Computed mutants of an antibody Fv against a nitrate/nitrite response regulator

The target is the nitrate/nitrite response regulator protein from Micrococcales: MRAVAGGDAVLAPRVARFVVAHVASSRVGEETVGARHALAQLTDRERDIAGLVAEGLSNADIAQRVYVSEATVKTHLGRVMTKLGLANRVQVALLVERAR
The starting design, VH then VL, with residues numbered sequentially along each chain: VH: EVQLQESGPSLVKPSQTLSLTCSVTGDSITNRPWSWIRKFPGNKLEYMGYITGDGSTKYHPSLKSRISITRDTSKNQHYLQLSSVTTEDTATYYCANNSGDYWGEGTLVTVSA VL: DIVLTQSPATLSVTPGDSVSLSCRASQSDDVAVHWYQQKSHESPRLLIKYVTTLQSGIPSRFSGSGSGTDFTLSINSVETEDFGMYFCQQDDGDLYTFGGGTKLEIK

Computed backbone of the complex, before any changes:
């Protein structure tokens, strides 16, 4: 906390740096918890597909990996985006990474 | 480490409701889906249904009219209820995570007059 | 609904033998097969997910293969701790179906 005119409390620079680091750390934790809560809406198949999207696999590659049709992968990914309120697969990948 | 434990009565009379509890430690039940599976005499496995981390459920069509899966997030527990049981419902009941990585020890429920 | 037929019902072997357990699906599309082991008085244990993916902690002597309607769990050089029941499971992305199981027993 910076010194303020008018006789307000003054913190040593070392203590101020600790407080700022603690606050920043808490905000990162909140984003991770929020991402994990959002992913709780998914079935395990949907989580597997979202995870493979985050690895950069195409729908065709995902279909081969999990032994389903590409149409089925598209259906599951559509459900994932709807449940999460996301517009595209890049946003899915970012959310999955934030939940890590 | 995630651990699951089933609990409930081992004997239920026909026409009653079978009620079981799955207690989960090492993870919050709000983080992932959880499943109930049963094993009949003769080593036949039947998947019964699941509950997601947000409380949504899906049930096997053969059980849809009789099954209910619920939860209490403050206790980190989920529950199985199976109504109108008959001797054909005698089985060992397991809870597991939906992907099948972690299973409870199982509890034998006998339905008998 | 997909019906999974496992064969043989019982397979008797001597430790050290290599074996293959069969799982046949009633249709060829959207069949994601998983494999479980269940020993006496134990809970099922996931061995292989999505036909070929060996799960963490499972010995490398286990492997899975297959395509279409025919799927196989292979055990290279069976060990005494491997005896028990083996189940295949179909995953259609929503619900699961199990095969009838194969009992692997000591000859």
């Amino acid at each position: 906390m910076r010194a303020v005119a008018g006789g307000d409390a003054v913190l040593a620079p070392r203590v101020a740096r600790f407080v700022v680091a603690h606050v920043a750390s808490s905000r990162v934790g909140e984003e991770t918890v929020g991402a994990r809560h959002a992913l709780a809406q998914l079935t395990d198949r949907e989580r597997d597909i979202a995870g493979l999207v985050a690895e950069g696999l195409s729908n065709a590659d995902i279909a081969q990996r999990v032994y389903v049709s590409e149409a089925t992968v598209k259906t599951h990914l559509g459900r994932v985006m709807t449940k999460l309120g996301l517009a595209n697969r890049v946003q899915v990948a970012l959310l999955v990474e934030r939940a890590r | 480490e995630v651990q699951l434990q089933e609990s409930g009565p081992s004997l239920v009379k026909p026409s009653q409701t079978l009620s079981l509890t799955c207690s989960v430690t090492g993870d919050s039940i709000t983080n992932r889906p959880w499943s109930w599976i049963r094993k009949f005499p003769g080593n036949k496995l039947e998947y019964m249904g699941y509950i997601t981390g947000d409380g949504s459920t899906k049930y096997h069509p053969s059980l849809k009219s009789r099954i209910s899966i619920t939860r209490d997030t403050s206790k980190n527990q989920h529950y199985l209820q199976l109504s109108s049981v008959t001797t054909e419902d005698t089985a060992t009941y397991y809870c597991a995570n939906n992907s099948g990585d972690y299973w409870g020890e199982g509890t034998l429920v006998t339905v008998s007059a | 609904d997909i019906v999974l037929t496992q064969s043989p019902a019982t397979l008797s072997v001597t430790p050290g033998d290599s074996v293959s357990l069969s799982c046949r699906a009633s249709q060829s599309d959207d069949v994601a097969v998983h494999w479980y082991q269940q020993k006496s008085h134990e809970s099922p244990r996931l061995l292989i997910k999505y036909v070929t993916t060996l799960q963490s902690g499972i010995p490398s002597r286990f492997s899975g293969s297959g395509s279409g309607t025919d799927f196989t769990l292979s055990i290279n050089s069976v060990e005494t701790e491997d005896f028990g029941m083996y189940f295949c499971q179909q995953d259609d992305g929503d619900l699961y179906t199990f095969g009838g199981g194969t009992k692997l027993e000591i000859k």
Structures and effects alike come from computation, and no experiment has confirmed any of them.

It is through VH P33→E/VH N98→H/VL Y50→D that the binder is modified, and its predicted affinity for the target falls sharply. The starting design remains the baseline. There, VH P33 packs against target T43 and D44, VH N98 uses its side chain to hydrogen-bond the backbone of D44, and VL Y50 hydrogen-bonds R45 and D48 while packing on D48 and V66. The model finds no reliable placement for the mutant, so no replacement contacts can be read. A likely contributor is charge, since E33 and D50 bring negative side chains towards the acidic D44 and D48.

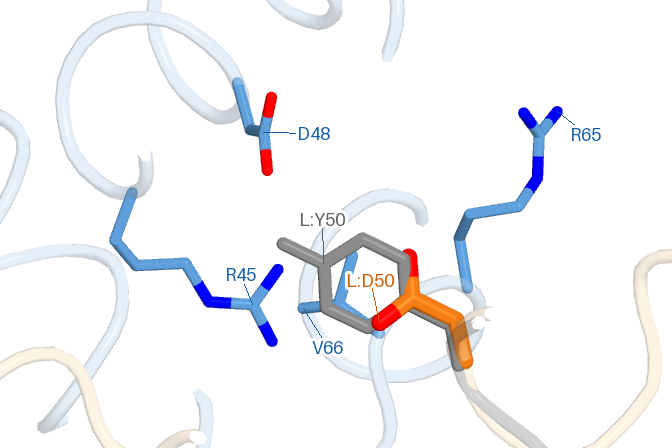
Close-up of VL Y50→D near target residues R45, D48, R65 and V66, with the old side chain gray, the new one orange and the target's residues blue. Here and below, any dashes link polar atoms that lie close in one sampled model; the discussion ignores those that don't recur across predictions.

Mutant: VH Y50→L/VL D30→V/VL V31→I/VL G93→I; predicted classification: strongly affinity-reducing. The baseline stands. In it, VH Y50 packs on T43. VL D30 hydrogen-bonds S69 and T72 and packs on V68 and T72, VL V31 pairs backbone to backbone with Y67, and VL G93 only grazes T43, R45 and H76. The mutant's own pose is too uncertain to interpret. Valine at VL 30 cannot hydrogen-bond through its side chain, which probably costs the contacts to S69 and T72, but the four changes are not separated.

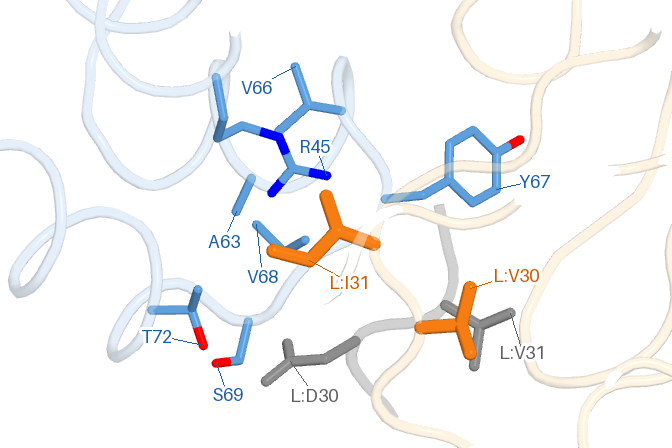
Close-up of VL V31→I and VL D30→V, laid onto the earlier design's pose, with target residues R45, A63, V66, Y67, V68, S69 and T72.

What VH Y50→R/VL D30→F/VL D92→S produces, where the target is concerned, is weaker predicted binding. The baseline is kept. This time the pose is readable. VH R50 has no lasting contact where Y50 packed on T43, VL F30 merely brushes V68 and S69, and VL S92 touches R45 lightly, much as D92 touched R45 and H76. Elsewhere, VH N98 and VL Y96 gain hydrogen bonds to D44, and VL G66 gains one to Y67 through its backbone, while VH S99 loses its packing on D44 and VL Y50 its hydrogen bond to R45. Phenylalanine has no polar group to replace the aspartate's hydrogen bonds, which may explain part of the loss.

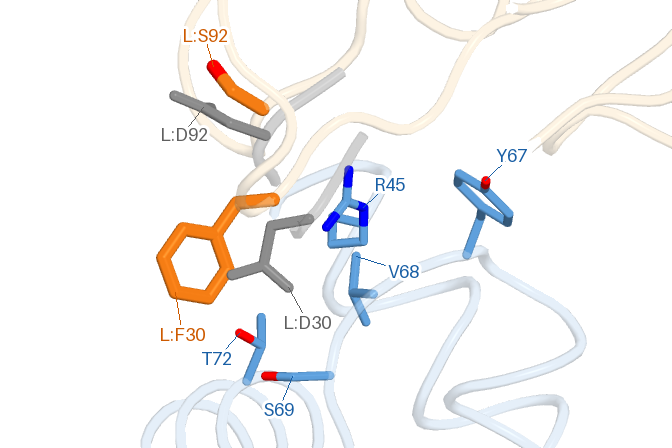
Close-up of VL D30→F and VL D92→S, with target residues R45, Y67, V68, S69 and T72.

What VL G93→S does, basically, is leave predicted binding about as it was. The change is not carried forward. G93 has only glancing contact with T43, R45 and H76, and S93 has no lasting contact at all, though nearby VL D91 now packs on R45. Serine is small, and a position that contributes so little probably has little to lose.

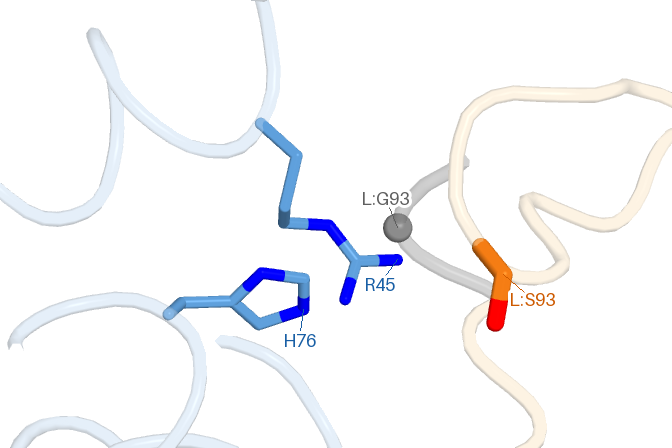
Close-up of VL G93→S, with target residues R45 and H76.

As a result of VL D30→A/VL Y50→M/VL D91→R/VL D92→L, predicted affinity toward the target is lost, and by a wide margin. The baseline is unchanged. It relies here on D30 at S69 and T72, on Y50 at R45 and D48, and on D91, which forms a salt bridge with R45; D92 is peripheral. None of the replacements can be placed with confidence. Arginine at VL 91 would turn an attraction to R45 into a repulsion, a plausible contributor among four changes made together.

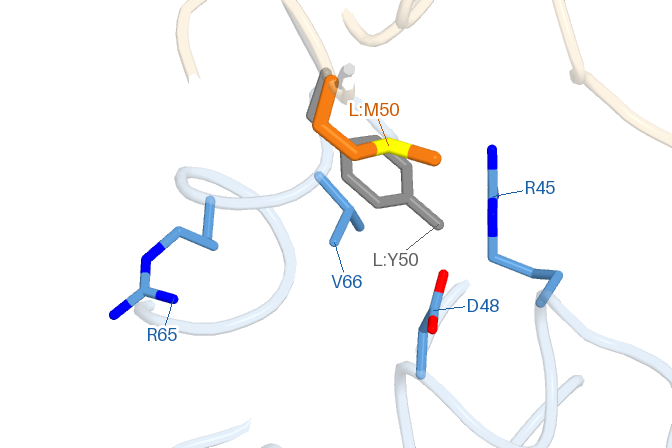
Close-up of VL Y50→M, laid onto the earlier design's pose, with target residues R45, D48, R65 and V66.

It is through VH N31→K/VH T52→P/VH S99→Y/VL D30→E that the binder is modified, and its predicted affinity for the target falls steeply. The mutant is set aside. In the baseline, VH N31 hydrogen-bonds R47 through its backbone, VH T52 sits lightly against A40 and Q41, and VH S99 packs on D44 and hydrogen-bonds it through the backbone. VL D30 holds S69 and T72. The new complex cannot be modelled reliably. K31 adds positive charge near R47, which may be unfavorable, but the loss cannot be assigned to any one change.

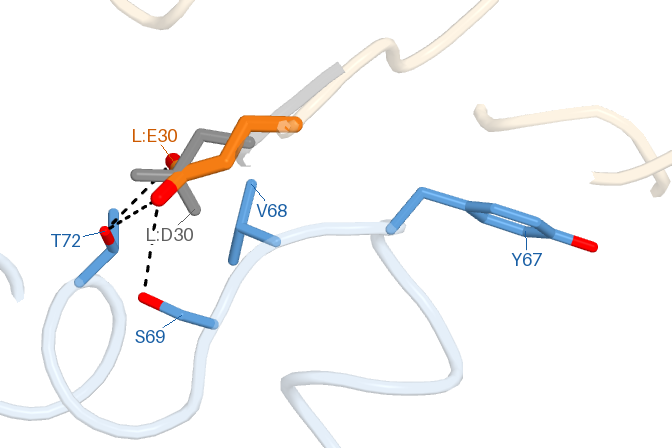
Close-up of VL D30→E, with target residues Y67, V68, S69 and T72.

Mutant: VH G53→L/VH N98→Y/VL Y50→F; predicted classification: strongly affinity-reducing. The baseline holds its place. It has VH G53 paired backbone to backbone with A40, VH N98 bonded to the backbone of D44, and VL Y50 bonded to R45 and D48. No trustworthy arrangement emerges for the mutant. F50 keeps the aromatic ring but lacks the hydroxyl, so it cannot make tyrosine's side-chain hydrogen bonds; that is one probable cost, mixed with two other changes.

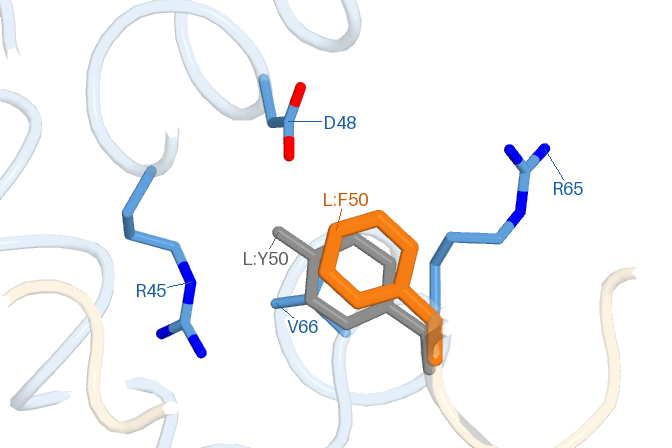
Close-up of VL Y50→F, laid onto the earlier design's pose, with target residues R45, D48, R65 and V66.

What VH G53→D produces, where the target is concerned, is weaker predicted binding. The baseline keeps G53. D53 does find partners, hydrogen-bonding H37 and packing on A40, but the backbone pairing between G53 and A40 disappears. VH D54 also stops packing on Q41, VH S99 stops packing on D44, and VL Y50 loses R45, while VH N98 and VL Y96 gain hydrogen bonds to D44. The new side-chain contacts apparently do not repay what is given up.

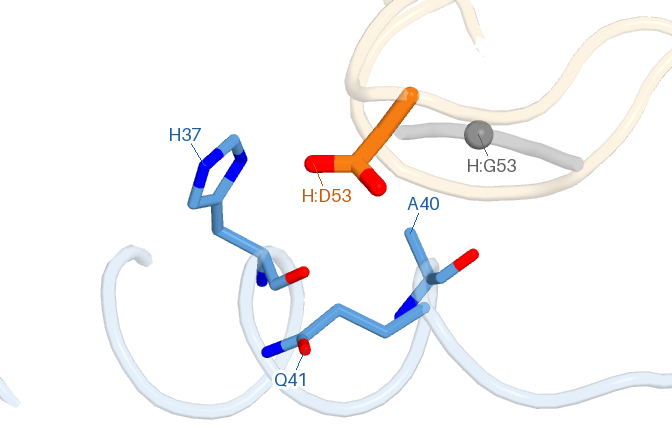
Close-up of VH G53→D, with target residues H37, A40 and Q41.

What VL Y50→V does, basically, is reduce predicted binding, and greatly. The baseline still carries Y50. This change stands alone, so the loss belongs to it. Tyrosine hydrogen-bonds R45 and D48 and packs on D48 and V66; the valine mutant has no dependable pose. Valine is smaller and has no polar side-chain group, so it could not be expected to do both jobs.

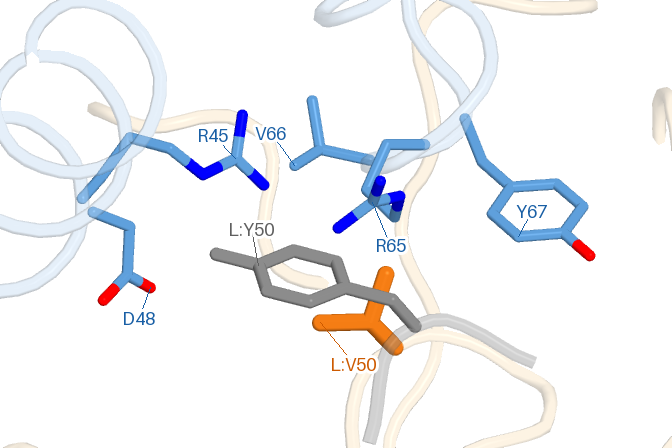
Close-up of VL Y50→V, with target residues R45, D48, R65, V66 and Y67.

As a result of VH G53→A/VH N98→Q/VL D30→G/VL Y50→R, predicted affinity toward the target is lost by a large margin. The baseline is retained. The changes fall on the backbone pairing with A40, the side-chain bond to the backbone of D44, the polar contacts with S69 and T72, and the tyrosine beside R45 and D48. Where the new residues settle is unclear. Glycine at VL 30 has no side chain to reach S69 or T72, a likely part of the cost, though the individual shares are unknown.

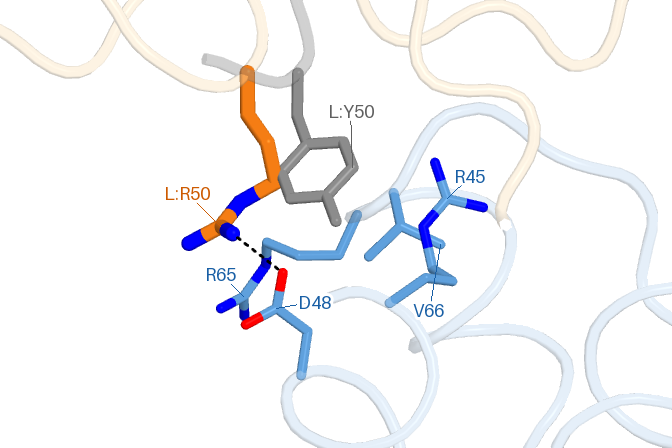
Close-up of VL Y50→R, with target residues R45, D48, R65 and V66.

It is through VH T30→I/VH Y50→S/VH G53→D that the binder is modified, and its predicted affinity for the target falls heavily. The baseline is not replaced. T30 only skims A40 there, Y50 packs on T43, and G53 pairs with the backbone of A40. The model gives no firm position for any of the new residues. G53→D alone gives a smaller loss, so the other two changes, singly or together, seem to add to it; serine is probably too small to replace tyrosine's packing on T43.

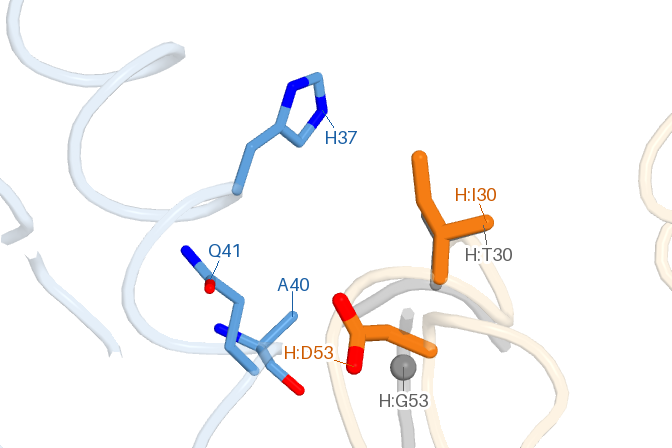
Close-up of VH G53→D and VH T30→I, with target residues H37, A40 and Q41.

Mutant: VH N31→Y; predicted classification: affinity-enhancing. Y31 is carried forward in a new baseline. N31 contacts R47 only through its backbone; Y31 keeps that hydrogen bond and adds packing on R36 and H37. VH T30 gains a hydrogen bond to H37, and VH N98 gains one to the side chain of D44. There are costs: VH R32 comes near the like-charged R47, VH Y50 leaves T43, VH S99 stops packing on D44, and VL Y50 loses R45. The broad aromatic side chain probably pays for these by covering R36 and H37.

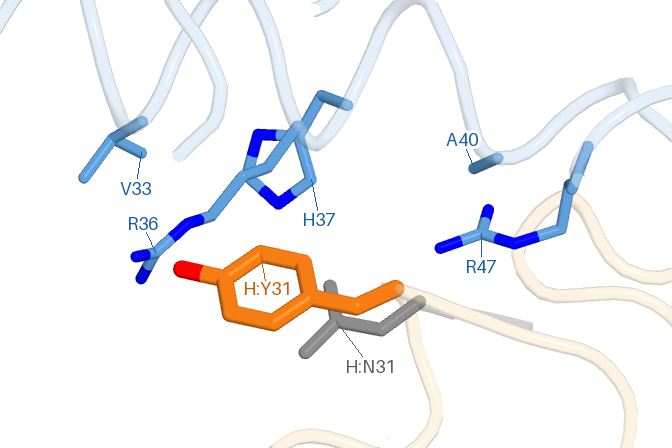
Close-up of VH N31→Y, with target residues V33, R36, H37, A40 and R47.

What VH K58→Y/VL A32→P/VL K49→T/VL T52→I produces, where the target is concerned, is tighter predicted binding. All four changes join the baseline. VH 58 has no lasting contact before or after. VL P32 packs on V68, where A32 only grazed R45, V66 and Y67. VL T49 gives up lysine's salt bridge with D48 and just touches R45, while VL I52 packs on Y67 as T52 did. Around them, VH R32 gains a salt bridge with D44, and VH P33 and VH Y50 pack on T43. In exchange, VH N98 loses its hydrogen bond to the D44 side chain, VL D30 its packing on T72, and VL D91 its backbone hydrogen bond to R45. Nonpolar proline suits V68, but the gain belongs to the group.

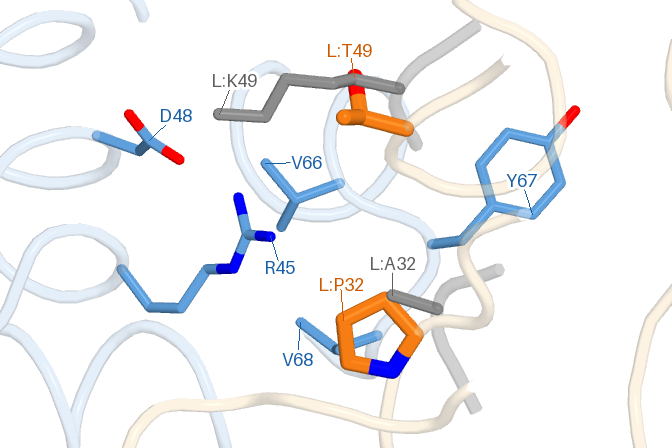
Close-up of VL A32→P and VL K49→T, with target residues R45, D48, V66, Y67 and V68.

What VH D54→S/VH S99→N/VL P32→E does, basically, is reduce predicted binding by a large amount. The baseline keeps D54, S99 and P32. S54 still packs on Q41 and even gains a backbone pairing with A40. N99 keeps its packing and backbone hydrogen bond at D44, but loses serine's side-chain bond to D44 and backbone bond to R45. E32 packs on V68 and hydrogen-bonds H76. Elsewhere, VH T30 releases H37, VL D30 stops packing on S69, and VL D94 comes near the like-charged E46. That repulsion may contribute, but these contacts do not account for so large a drop.

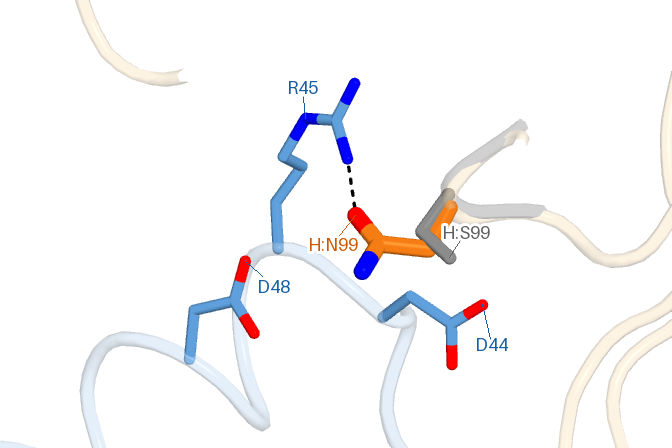
Close-up of VH S99→N, with target residues D44, R45 and D48.

As a result of VH D54→W/VH D101→K/VL Y96→Q, predicted affinity toward the target is gained. The three changes enter the baseline. D54 packs on Q41 alone; W54 packs on A38, A40 and Q41, and its side chain hydrogen-bonds the backbone of H37. VH T52 and VH S56 also gain hydrogen bonds to Q41. K101, like D101, has no lasting contact, and Q96 gives up only tyrosine's faint touch on T43. Tryptophan's large surface is the likeliest source of the gain, though no mutant tests it alone.

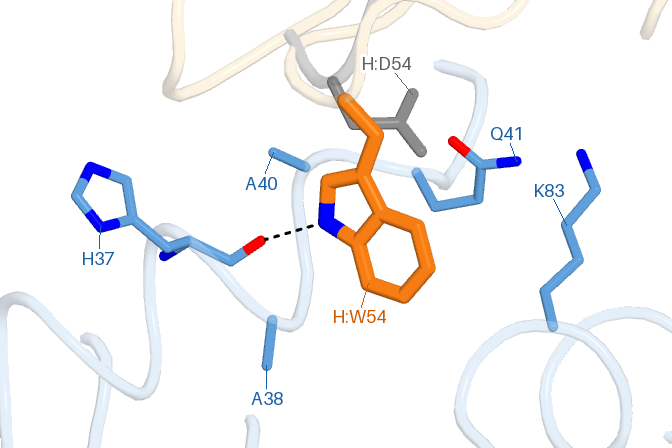
Close-up of VH D54→W, with target residues H37, A38, A40, Q41 and K83.

It is through VH Y31→K/VH N98→Q/VL H34→L/VL G93→A that the binder is modified, and its predicted affinity for the target falls far. The baseline keeps Y31, N98, H34 and G93. K31 retains the backbone hydrogen bond to R47, but replaces packing on R36 and H37 with a like charge close to R36. Q98 still bonds the backbone of D44 and packs on T43 and D44. L34 loses histidine's packing on R45, and A93 remains peripheral. VL P32 gains packing on R45 and VL D92 a hydrogen bond to H76, but VH T52 and VH S56 lose Q41, and VH S99 loses its side-chain bond to D44. Repulsion between K31 and R36 is a reasonable partial explanation.

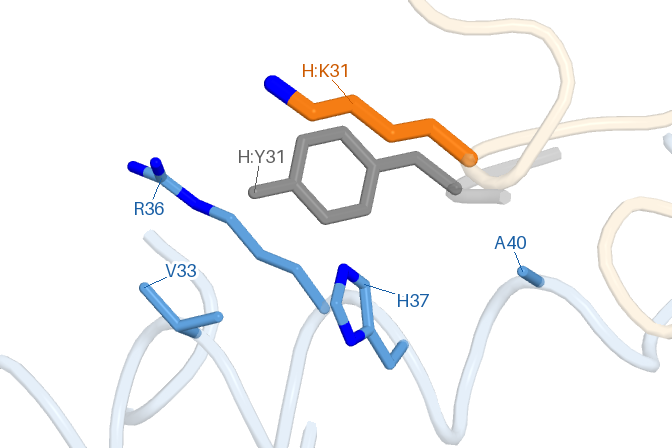
Close-up of VH Y31→K, with target residues V33, R36, H37 and A40.

Mutant: VL P32→Q; predicted classification: strongly affinity-reducing. P32 stays in the baseline. Being a single change, this one isolates the position. P32 packs on V68, whereas Q32 only skims V66, Y67 and V68. VH N98 gains a backbone hydrogen bond to D44, but VH T52 and VH S56 lose their bonds to Q41, and VH W54 no longer packs on A38. A polar amide is probably a poorer match than proline for V68, though that alone hardly explains the size of the loss.

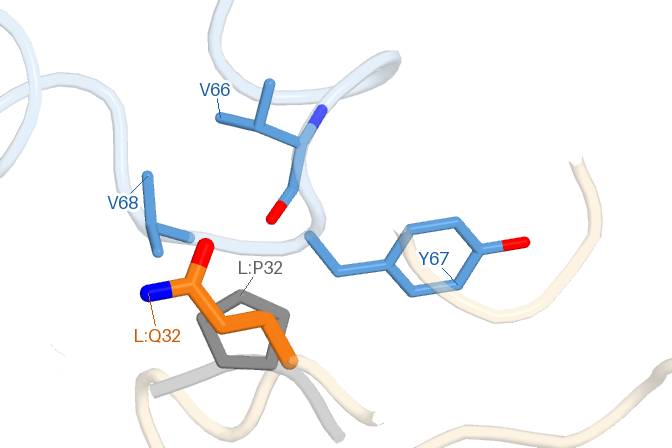
Close-up of VL P32→Q, with target residues V66, Y67 and V68.

The overall best is therefore the baseline reached with VH W54/VH K101/VL Q96, which also carries VH Y31/VH Y58 and VL P32/VL T49/VL I52. Its predicted binding is far better than the starting design's, and its modelled interface is confident.

The final design, VH then VL: VH: EVQLQESGPSLVKPSQTLSLTCSVTGDSITYRPWSWIRKFPGNKLEYMGYITGWGSTYYHPSLKSRISITRDTSKNQHYLQLSSVTTEDTATYYCANNSGKYWGEGTLVTVSA VL: DIVLTQSPATLSVTPGDSVSLSCRASQSDDVPVHWYQQKSHESPRLLITYVITLQSGIPSRFSGSGSGTDFTLSINSVETEDFGMYFCQQDDGDLQTFGGGTKLEIK

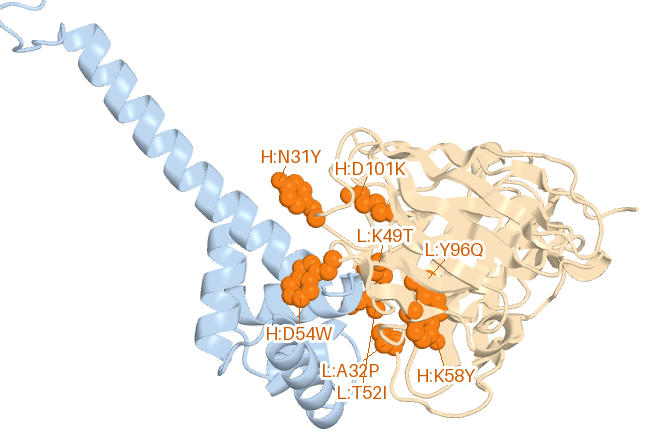
The whole final complex, with the target pale blue, the binder pale orange, and the side chains that differ from the start shown as orange spheres.

What this target wants, as far as the predictions favor anything, is broad VH side chains over R36 to Q41 and a polar, well-fitted set of contacts around D44, R45 and D48. At VH 31 an aromatic residue is favored, with Y31 supported by a mutant of its own; lysine, near R36 and R47, appears only in losing groups. At VH 54 a large aromatic is promising, but W54 arrives in company. VH G53 is best left as glycine, since aspartate alone weakens predicted binding. VH N98 and VH S99 serve D44, and every mutant that alters either one loses, always alongside other changes.

On VL, Y50 looks hardest to replace: valine alone costs a great deal, and no group containing another substitute there succeeds. Its position calls for both an aromatic ring and a hydroxyl. VL D30 suits S69 and T72 as a short acidic side chain, and VL D91 suits the positive R45, though their replacements are tested only in groups. VL 32 favors compact, nonpolar proline beside V68 and should not become glutamine. VL 93 tolerates serine and offers little leverage. The main things to avoid are added positive charge near R36, R45 or R47, added negative charge near D44 or D48, and the loss of polar groups that already have partners.